# Fitting a nanobody to a DUF2147 protein

How does a binder cover greasy side chains when charged ones lie right beside them? That is the problem posed by this site on a DUF2147 domain-containing protein from Muriicola. Its strands and loops mix phenylalanine, valine and isoleucine, which favor burial, with aspartate, lysine and arginine, which need water or a polar partner.

The target sequence: MLMDLSAQSVLGLWKTIDDVTEKPKSILEIYEKDGELFAKVVEILVDGREDALCVKCKGPKKDQPIEGMIVFSGLQKIGENEYGDGTILDPESGKEYRCKIFINPENPNQLKVRGYVAFFFRTQIWRRVSS

The starting binder, a 125-residue nanobody: QVQLVESGGGLVQAGGSLRLSCAASGSISRLNGMSWYRQAPGKQRELVAAIFSGGRTFYADSVKGRFTISRGNAKNTVYLQMNSLSVEDTAVYYCAAYVARRFDSVPDIGIEVYWGQGTQVTVSS

Predicted starting complex, target first:
């Protein structure tokens, strides 16, 4: 059975893109476990940063490798292919930002990842990894 | 870092006008927006007006139609034109800037907020 349903889902592998240089920075895996959505840093694509540590993280993530780190927390489904009311970790600053993620309805290979401070936000587009 | 300098505050009669300005300087990789807040004595700081990097604006209902936020010709400068002022507009007005963090790790979603020191606006009846 051919499975094309993943092309319209937030789950799977995503390539993050630097919103200034437009170059890939990492590959993350989004997966669900026990009804909660997670994103794990699978690979860092920036030369010289492969072994980067979260030196400014708090608690058990402090000084841990960024590769392998879980960066989503508490995201809840708020619509079709849309999740919110959770946070995303910025591993360089150790800060967590309230976030919303949703599939671009005009291009299902694009995930919009939006972080907030108050009602100001920054949106990045992550691109689905094709096999 | 980023530093904000506000100016233009002062004493004005009810019905009058003032124009506040705010200039952001320093290491600004990408400016996502700027805003004005105000805080009257004994009250919480409240949003007054905002301008997004794309040019869209937002106003609190209490100032809509009387205040105008705009960008200056100088990069990273905003103004707040305040018309038809009343005593209820008396407050310290604060500028805020929302700067996208840029760094070499992932994910790259961070926004830093910088605040000015505030400028006093006093409206006398």
């Amino acid at each position: 059975m051919l499975m094309d349903l993943s092309a319209q889902s937030v789950l799977g592998l995503w390539k993050t893109i630097d919103d200034v240089t437009e170059k890939p920075k990492s590959i993350l895996e989004i997966y669900e476990k026990d009804g909660e959505l997670f994103a794990k840093v699978v690979e860092i694509l920036v030369d010289g940063r492969e072994d980067a540590l979260c030196v400014k993280c708090k608690g058990p993530k402090k000084d841990q490798p960024i590769e392998g780190m879980i960066v989503f927390s508490g995201l809840q489904k708020i619509g079709e292919n849309e999740y919110g009311d959770g946070t995303i970790l910025d591993p360089e600053s150790g800060k967590e930002y309230r976030c919303k993620i949703f599939i671009n309805p005009e291009n299902p290979n694009q995930l919009k990842v939006r972080g907030y401070v108050a009602f100001f936000f920054r949106t990045q587009i992550w691109r689905r990894v094709s096999s | 870092q980023v530093q904000l300098v506000e100016s233009g505050g002062g004493l004005v009669q009810a019905g009058g006008s003032l124009r506040l300005s705010c200039a952001a300087s320093g290491s600004i990789s990408r400016l996502n927006g700027m805003s004005w807040y105000r805080q009257a004595p004994g009250k919480q700081r409240e949003l007054v007006a905002a301008i997004f990097s794309g040019g869209r604006t937002f106003y609190a209902d209490s100032v809509k139609g009387r205040f105008t936020i705009s960008r200056g010709n100088a990069k990273n400068t905003v103004y707040l034109q305040m018309n038809s002022l009343s005593v209820e507009d008396t407050a310290v007005y604060y500028c805020a800037a929302y700067v996208a963090r840029r760094f070499d790790s992932v994910p790259d979603i961070g926004i830093e907020v910088y605040w000015g020191q505030g400028t006093q606006v006093t409206v006398s009846s």

The structures and binding outcomes here are all predictions, with no measurements behind them. Each mutant is built on, and compared with, the best design so far, called the incumbent. Numbering runs sequentially along each chain, without an antibody scheme.

## CDR3 and the target's strands

The binder's Tyr98, at the base of the long CDR3 loop, rests against the target's Val117 and Phe120. How does predicted affinity change with Tyr98→Phe?

It holds about steady, and the starting design remains the incumbent. Phe98 keeps the contact with Phe120 but loses Val117, and hydrogen bonds from the binder's Asn32 and Arg101 also disappear. The hydroxyl seems dispensable as long as the ring stays.

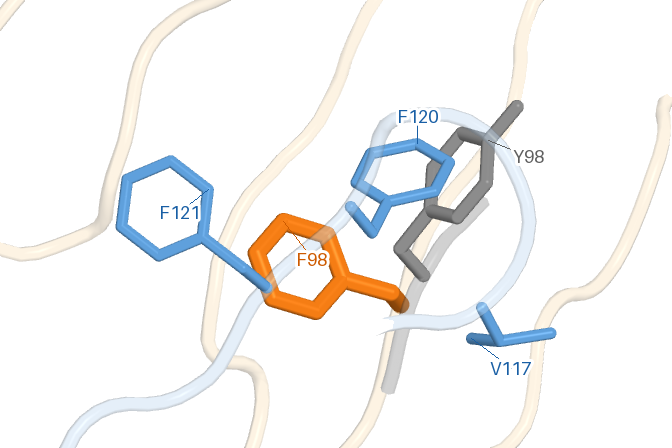
Tyr98→Phe beside the target's Val117, Phe120 and Phe121, with the old side chain gray, the new one orange and target residues blue. Here and below, any dashes link polar atoms that lie close in one sampled model; the text follows the consensus of the predictions, so the two can differ.

If we instead put a larger ring beside Val117 and Phe120 with Tyr98→Trp, does binding go down?

Yes, predicted binding drops. The mutant cannot be placed reliably on the target, so there are no contacts to inspect. Since phenylalanine is tolerated, tryptophan may simply be too broad.

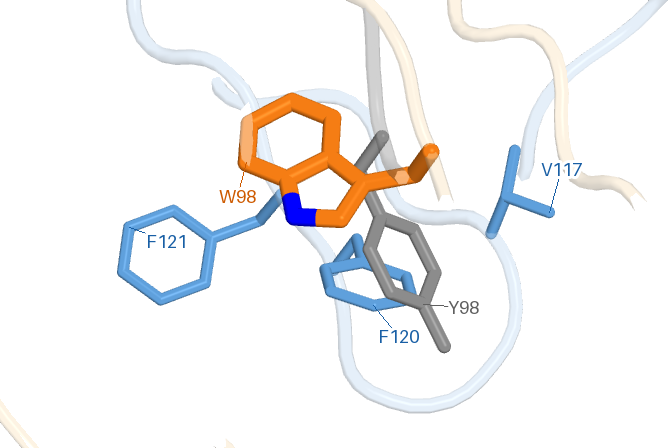
Tyr98→Trp with the target's Val117, Phe120 and Phe121.

Farther along CDR3, Val106 touches the target's Lys25, Ser26 and Val41. Would we expect the Val106→Gln mutant to bind less well than the incumbent?

No, comparable binding is expected, and valine stays. Gln106 gives up Val41 but hydrogen-bonds to the target's Thr16, plausibly an even trade of nonpolar packing for a polar contact.

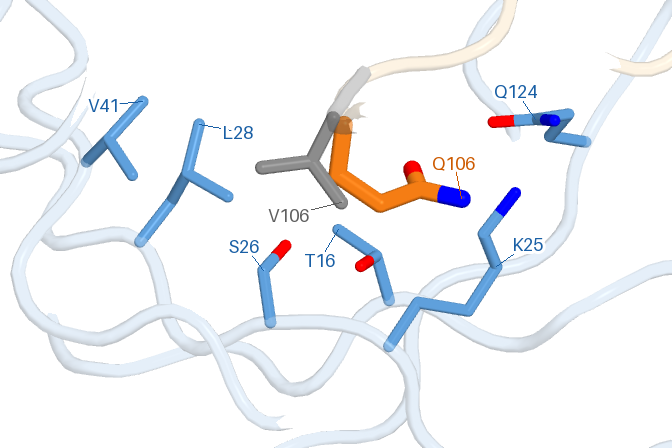
Val106→Gln among target residues including Thr16, Lys25, Ser26 and Val41.

## CDR1 and CDR2 around the target's Phe120

The binder's Ile51, in CDR2, only grazes the target's Phe120. Does Ile51→Arg retain, exceed or fall short of the incumbent's binding?

It is predicted to retain it, and the incumbent stands. Arg51 is just as peripheral, which probably explains why such a different side chain matters so little.

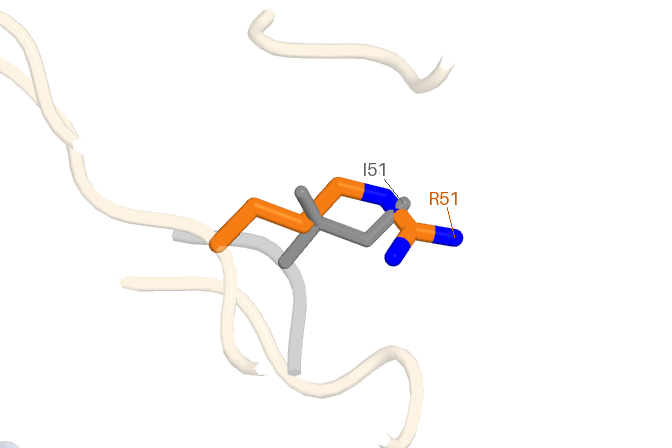
Ile51→Arg, with no target residue near enough to draw.

The binder's Ser35, in CDR1, sits directly against that same Phe120. Could Ser35→Phe weaken the interaction?

Yes, it is predicted to, and no dependable bound structure emerges. Pairing two aromatic rings can be favorable, but serine already reaches the target, so there may be no room for another ring.

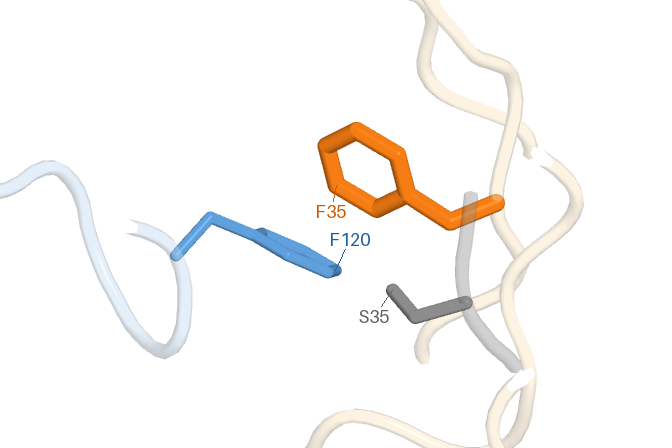
Ser35→Phe next to the target's Phe120.

Nearby, the binder's Asn32 hydrogen-bonds to the backbone of the target's Phe121. Does Asn32→Ser cost us anything?

No, computed binding holds, though the mutation is not carried forward. Ser32 loses the hydrogen bond and merely brushes the target's Phe120, while the backbone of the binder's Gly110 gains one to the target's Asp90. Either the original bond is worth little or the new one compensates.

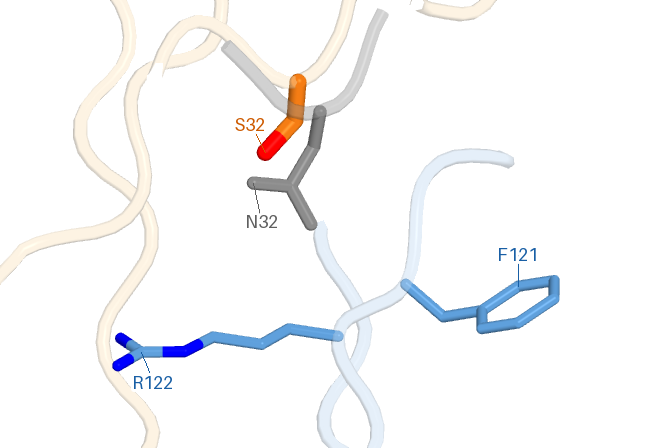
Asn32→Ser near the target's Phe121 and Arg122.

## Along the CDR3 loop

Back at the binder's Tyr98, the ring lies on the target's Val117 and Phe120. What happens to predicted affinity with Tyr98→Lys?

It falls, and the binding geometry becomes uncertain. Lysine probably brings an unpartnered charge to a nonpolar patch. Together with phenylalanine and tryptophan, it suggests that this position prefers a single aromatic ring.

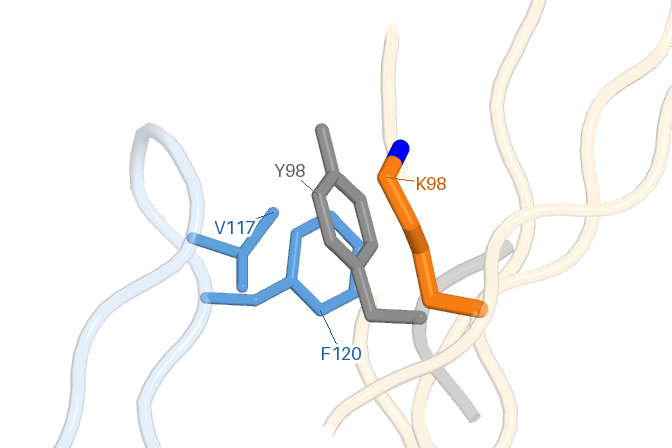
Tyr98→Lys beside the target's Val117 and Phe120.

The binder's Val106 offers only a small side chain to the target's Lys25, Ser26 and Val41. So if we introduce Val106→Tyr, does binding go down?

No, it is predicted to stay level, leaving the incumbent in place. Tyr106 keeps Lys25 and exchanges the other partners for the target's Ile44, Val46, Arg49 and Ile66. There appears to be room for a larger neutral residue, but little reward.

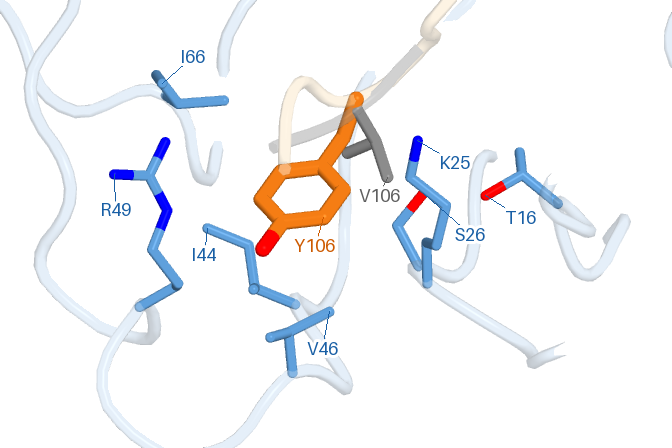
Val106→Tyr with target residues including Lys25, Ile44, Val46, Arg49 and Ile66.

The binder's Ile111 nestles against the target's Val117, Phe121 and Arg122. Should we anticipate poorer binding from Ile111→Tyr?

Yes, weaker binding is predicted. Without a trustworthy model of the complex the cause is an inference, but a long, rigid ring may not fit where a compact branched chain does.

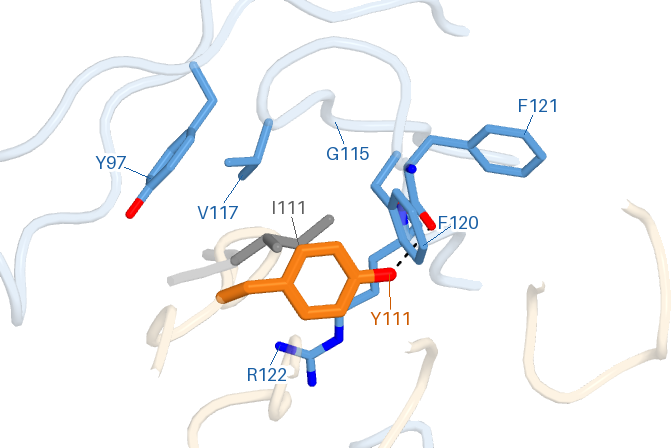
Ile111→Tyr among target residues including Tyr97, Val117, Phe121 and Arg122.

One of Ile111's partners, the target's Arg122, is positively charged. Does Ile111→Asp match, beat or trail the incumbent?

It trails in predicted binding, again without a convincing bound arrangement. Aspartate likely sacrifices nonpolar packing and is costly to strip of water, even with an arginine nearby. Both size and hydrophobicity seem to count here.

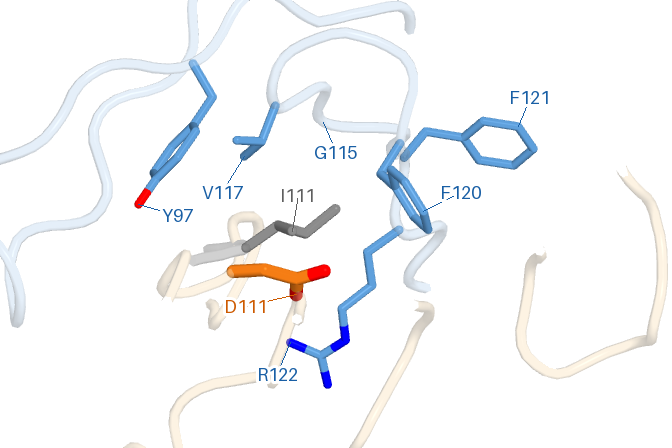
Ile111→Asp with target residues including Val117, Phe121 and Arg122.

The binder's Pro107 faces a hydrophobic pocket formed by the target's Val71, Ile88, Leu89, Pro91 and Trp126. Could Pro107→Phe weaken the interaction?

That is unlikely: predicted binding is far stronger, and this mutant becomes the incumbent. Phe107 keeps all those partners and also reaches the target's Thr16, Leu28 and Asp90, suggesting that proline leaves the pocket underfilled.

The loop adjusts too. The backbone of the binder's Val106 now hydrogen-bonds to the target's Thr16 and Ser26, while the binder's Arg101 and Asp108 lose salt bridges to the target's Asp90 and Arg122, respectively. The closer fit apparently outweighs those losses.

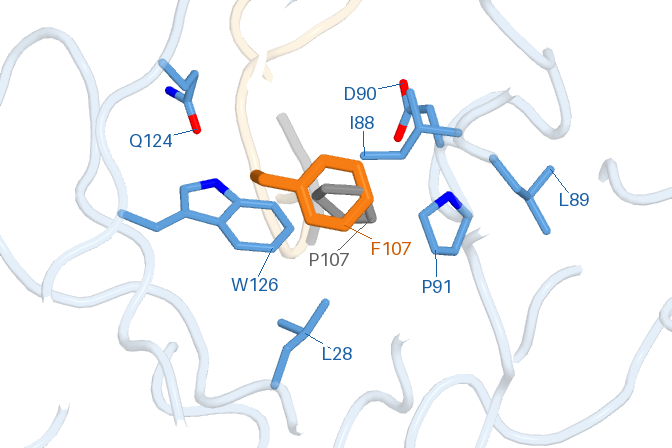
Pro107→Phe among target residues including Leu28, Ile88, Leu89, Pro91 and Trp126.

Besides making those backbone bonds, the binder's Val106 now leans on the target's Ser26, Val41, Ile44 and Pro91. Is there a price for Val106→Lys?

Yes, predicted binding falls steeply, and the mutant has no well-defined placement. The new charge may be forced against nonpolar surface or repelled by the target's Lys25. Glutamine and tyrosine are tolerated here, but both are neutral and both are tested alongside Pro107, so the cause could be charge, a tighter fit with Phe107, or both.

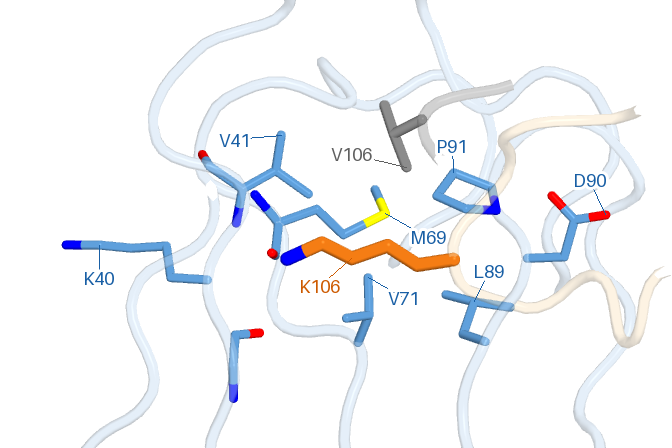
Val106→Lys laid onto the incumbent's pose, near target residues including Val41, Val71, Leu89 and Pro91.

## The target's stretch from Phe119 to Arg122

The binder's Asn32 still hydrogen-bonds to the backbone of the target's Phe121. How does predicted affinity respond to Asn32→Leu?

It rises, and Leu32 joins Phe107 in the incumbent. Leucine trades the hydrogen bond for packing against the target's Arg122, whose side chain offers a hydrocarbon stem as well as a charge. Elsewhere, the binder's Arg30 gains a salt bridge to the target's Asp19, and its Ile109 and Ile111 add packing. Serine drops the same bond without benefit, so the gain probably comes from these new contacts.

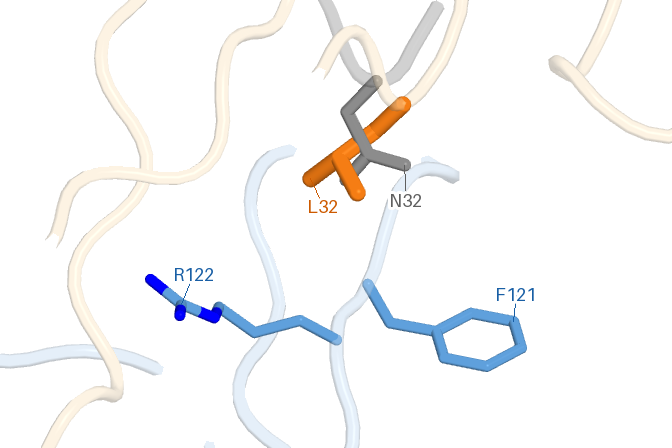
Asn32→Leu beside the target's Phe121 and Arg122.

In CDR2, the binder's Phe52 lies against the target's Phe119 and Phe120. If we make Phe52→Arg, does binding drop?

No, computed binding goes up, and Arg52 is carried forward. It keeps both partners, adds the target's Phe121 and hydrogen-bonds to the backbone of Phe119. Arginine likely suits this spot because it can lie along aromatic rings while donating a hydrogen bond, which phenylalanine's side chain cannot supply.

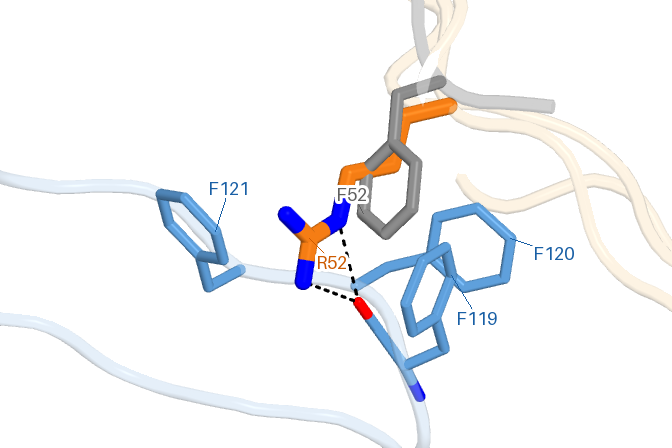
Phe52→Arg with the target's Phe119, Phe120 and Phe121.

## The rim of the interface

The binder's Ser105 now makes only glancing contact with the target's Lys25, Val46 and Glu92. Would we expect Ser105→Tyr to bind less well?

No, similar binding is expected, so serine remains. Tyr105 spreads across the target's Ile44, Val46, Arg49, Ala52, Ile66 and Glu92, and its backbone hydrogen-bonds to Glu92. The contacts do not explain why all this brings no clear gain.

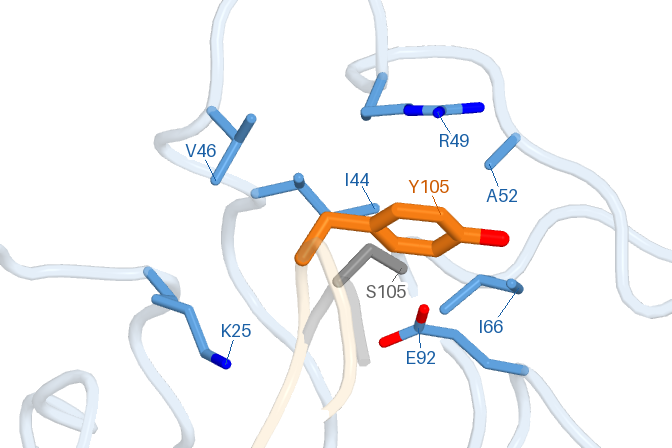
Ser105→Tyr among target residues including Ile44, Val46, Arg49, Ile66 and Glu92.

The binder's Arg56, in CDR2, touches the target's Phe119. Does the charge reversal Arg56→Asp preserve, surpass or fall below the incumbent's binding?

It preserves predicted binding, and the incumbent is unchanged. Asp56 scarcely reaches Phe119, while the binder's Ser105 picks up a hydrogen bond to the target's Asp90. Arg56 has no salt bridge with the target to lose, which may be why its charge matters little.

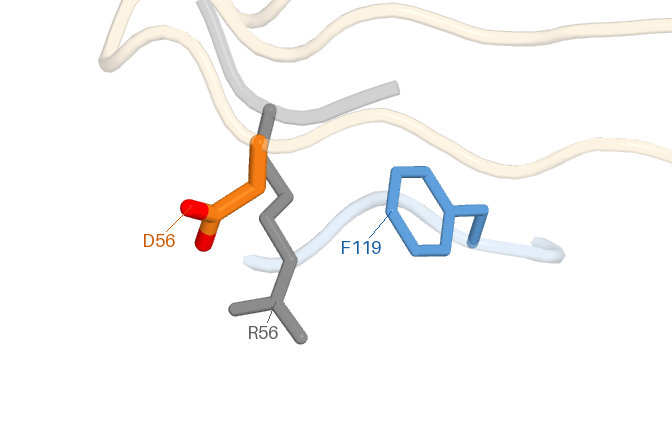
Arg56→Asp next to the target's Phe119.

## The interface as a whole

The best design in the series carries Asn32→Leu + Phe52→Arg + Pro107→Phe. It is predicted to bind far better than the start, and its interface is modelled with confidence.

Its sequence: QVQLVESGGGLVQAGGSLRLSCAASGSISRLLGMSWYRQAPGKQRELVAAIRSGGRTFYADSVKGRFTISRGNAKNTVYLQMNSLSVEDTAVYYCAAYVARRFDSVFDIGIEVYWGQGTQVTVSS

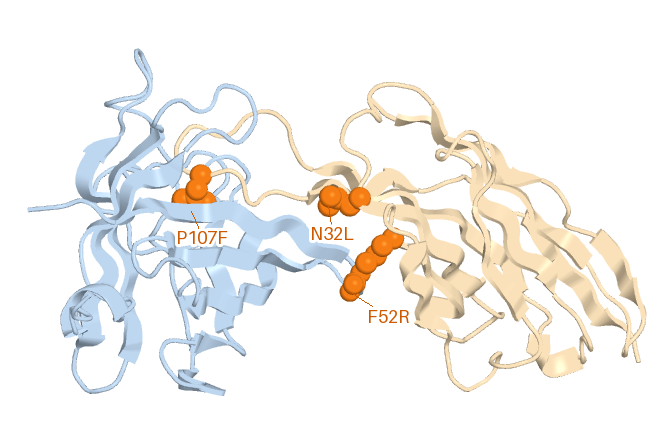
The whole final complex, with the target pale blue, the binder pale orange and side chains that differ from the start as orange spheres.

Above all, the predictions favor well-fitted hydrophobic side chains in the binder's CDR3: phenylalanine at 107 to fill the pocket, isoleucine at 111, and tyrosine or phenylalanine at 98. Around them, the binder's Val106, Asp108 and Gly110 make backbone hydrogen bonds, and Asp108 and Glu112 pair with the target's Lys25 and Lys95, though no mutant isolates these polar contacts.

Outside CDR3, they favor arginine at binder position 52, combining packing with a hydrogen bond, and a small residue such as serine at 35. Leucine is preferred at 32, although its direct contact is not evident in the final model, so its benefit may be indirect. Positions 51, 56 and 105 tolerate the mutations tried without clear reward.

The changes to avoid, by these predictions, are larger aromatic side chains at binder positions 35, 98 and 111, and charges in place of nonpolar packing without an evident polar partner, as with lysine at 98 or 106 and aspartate at 111.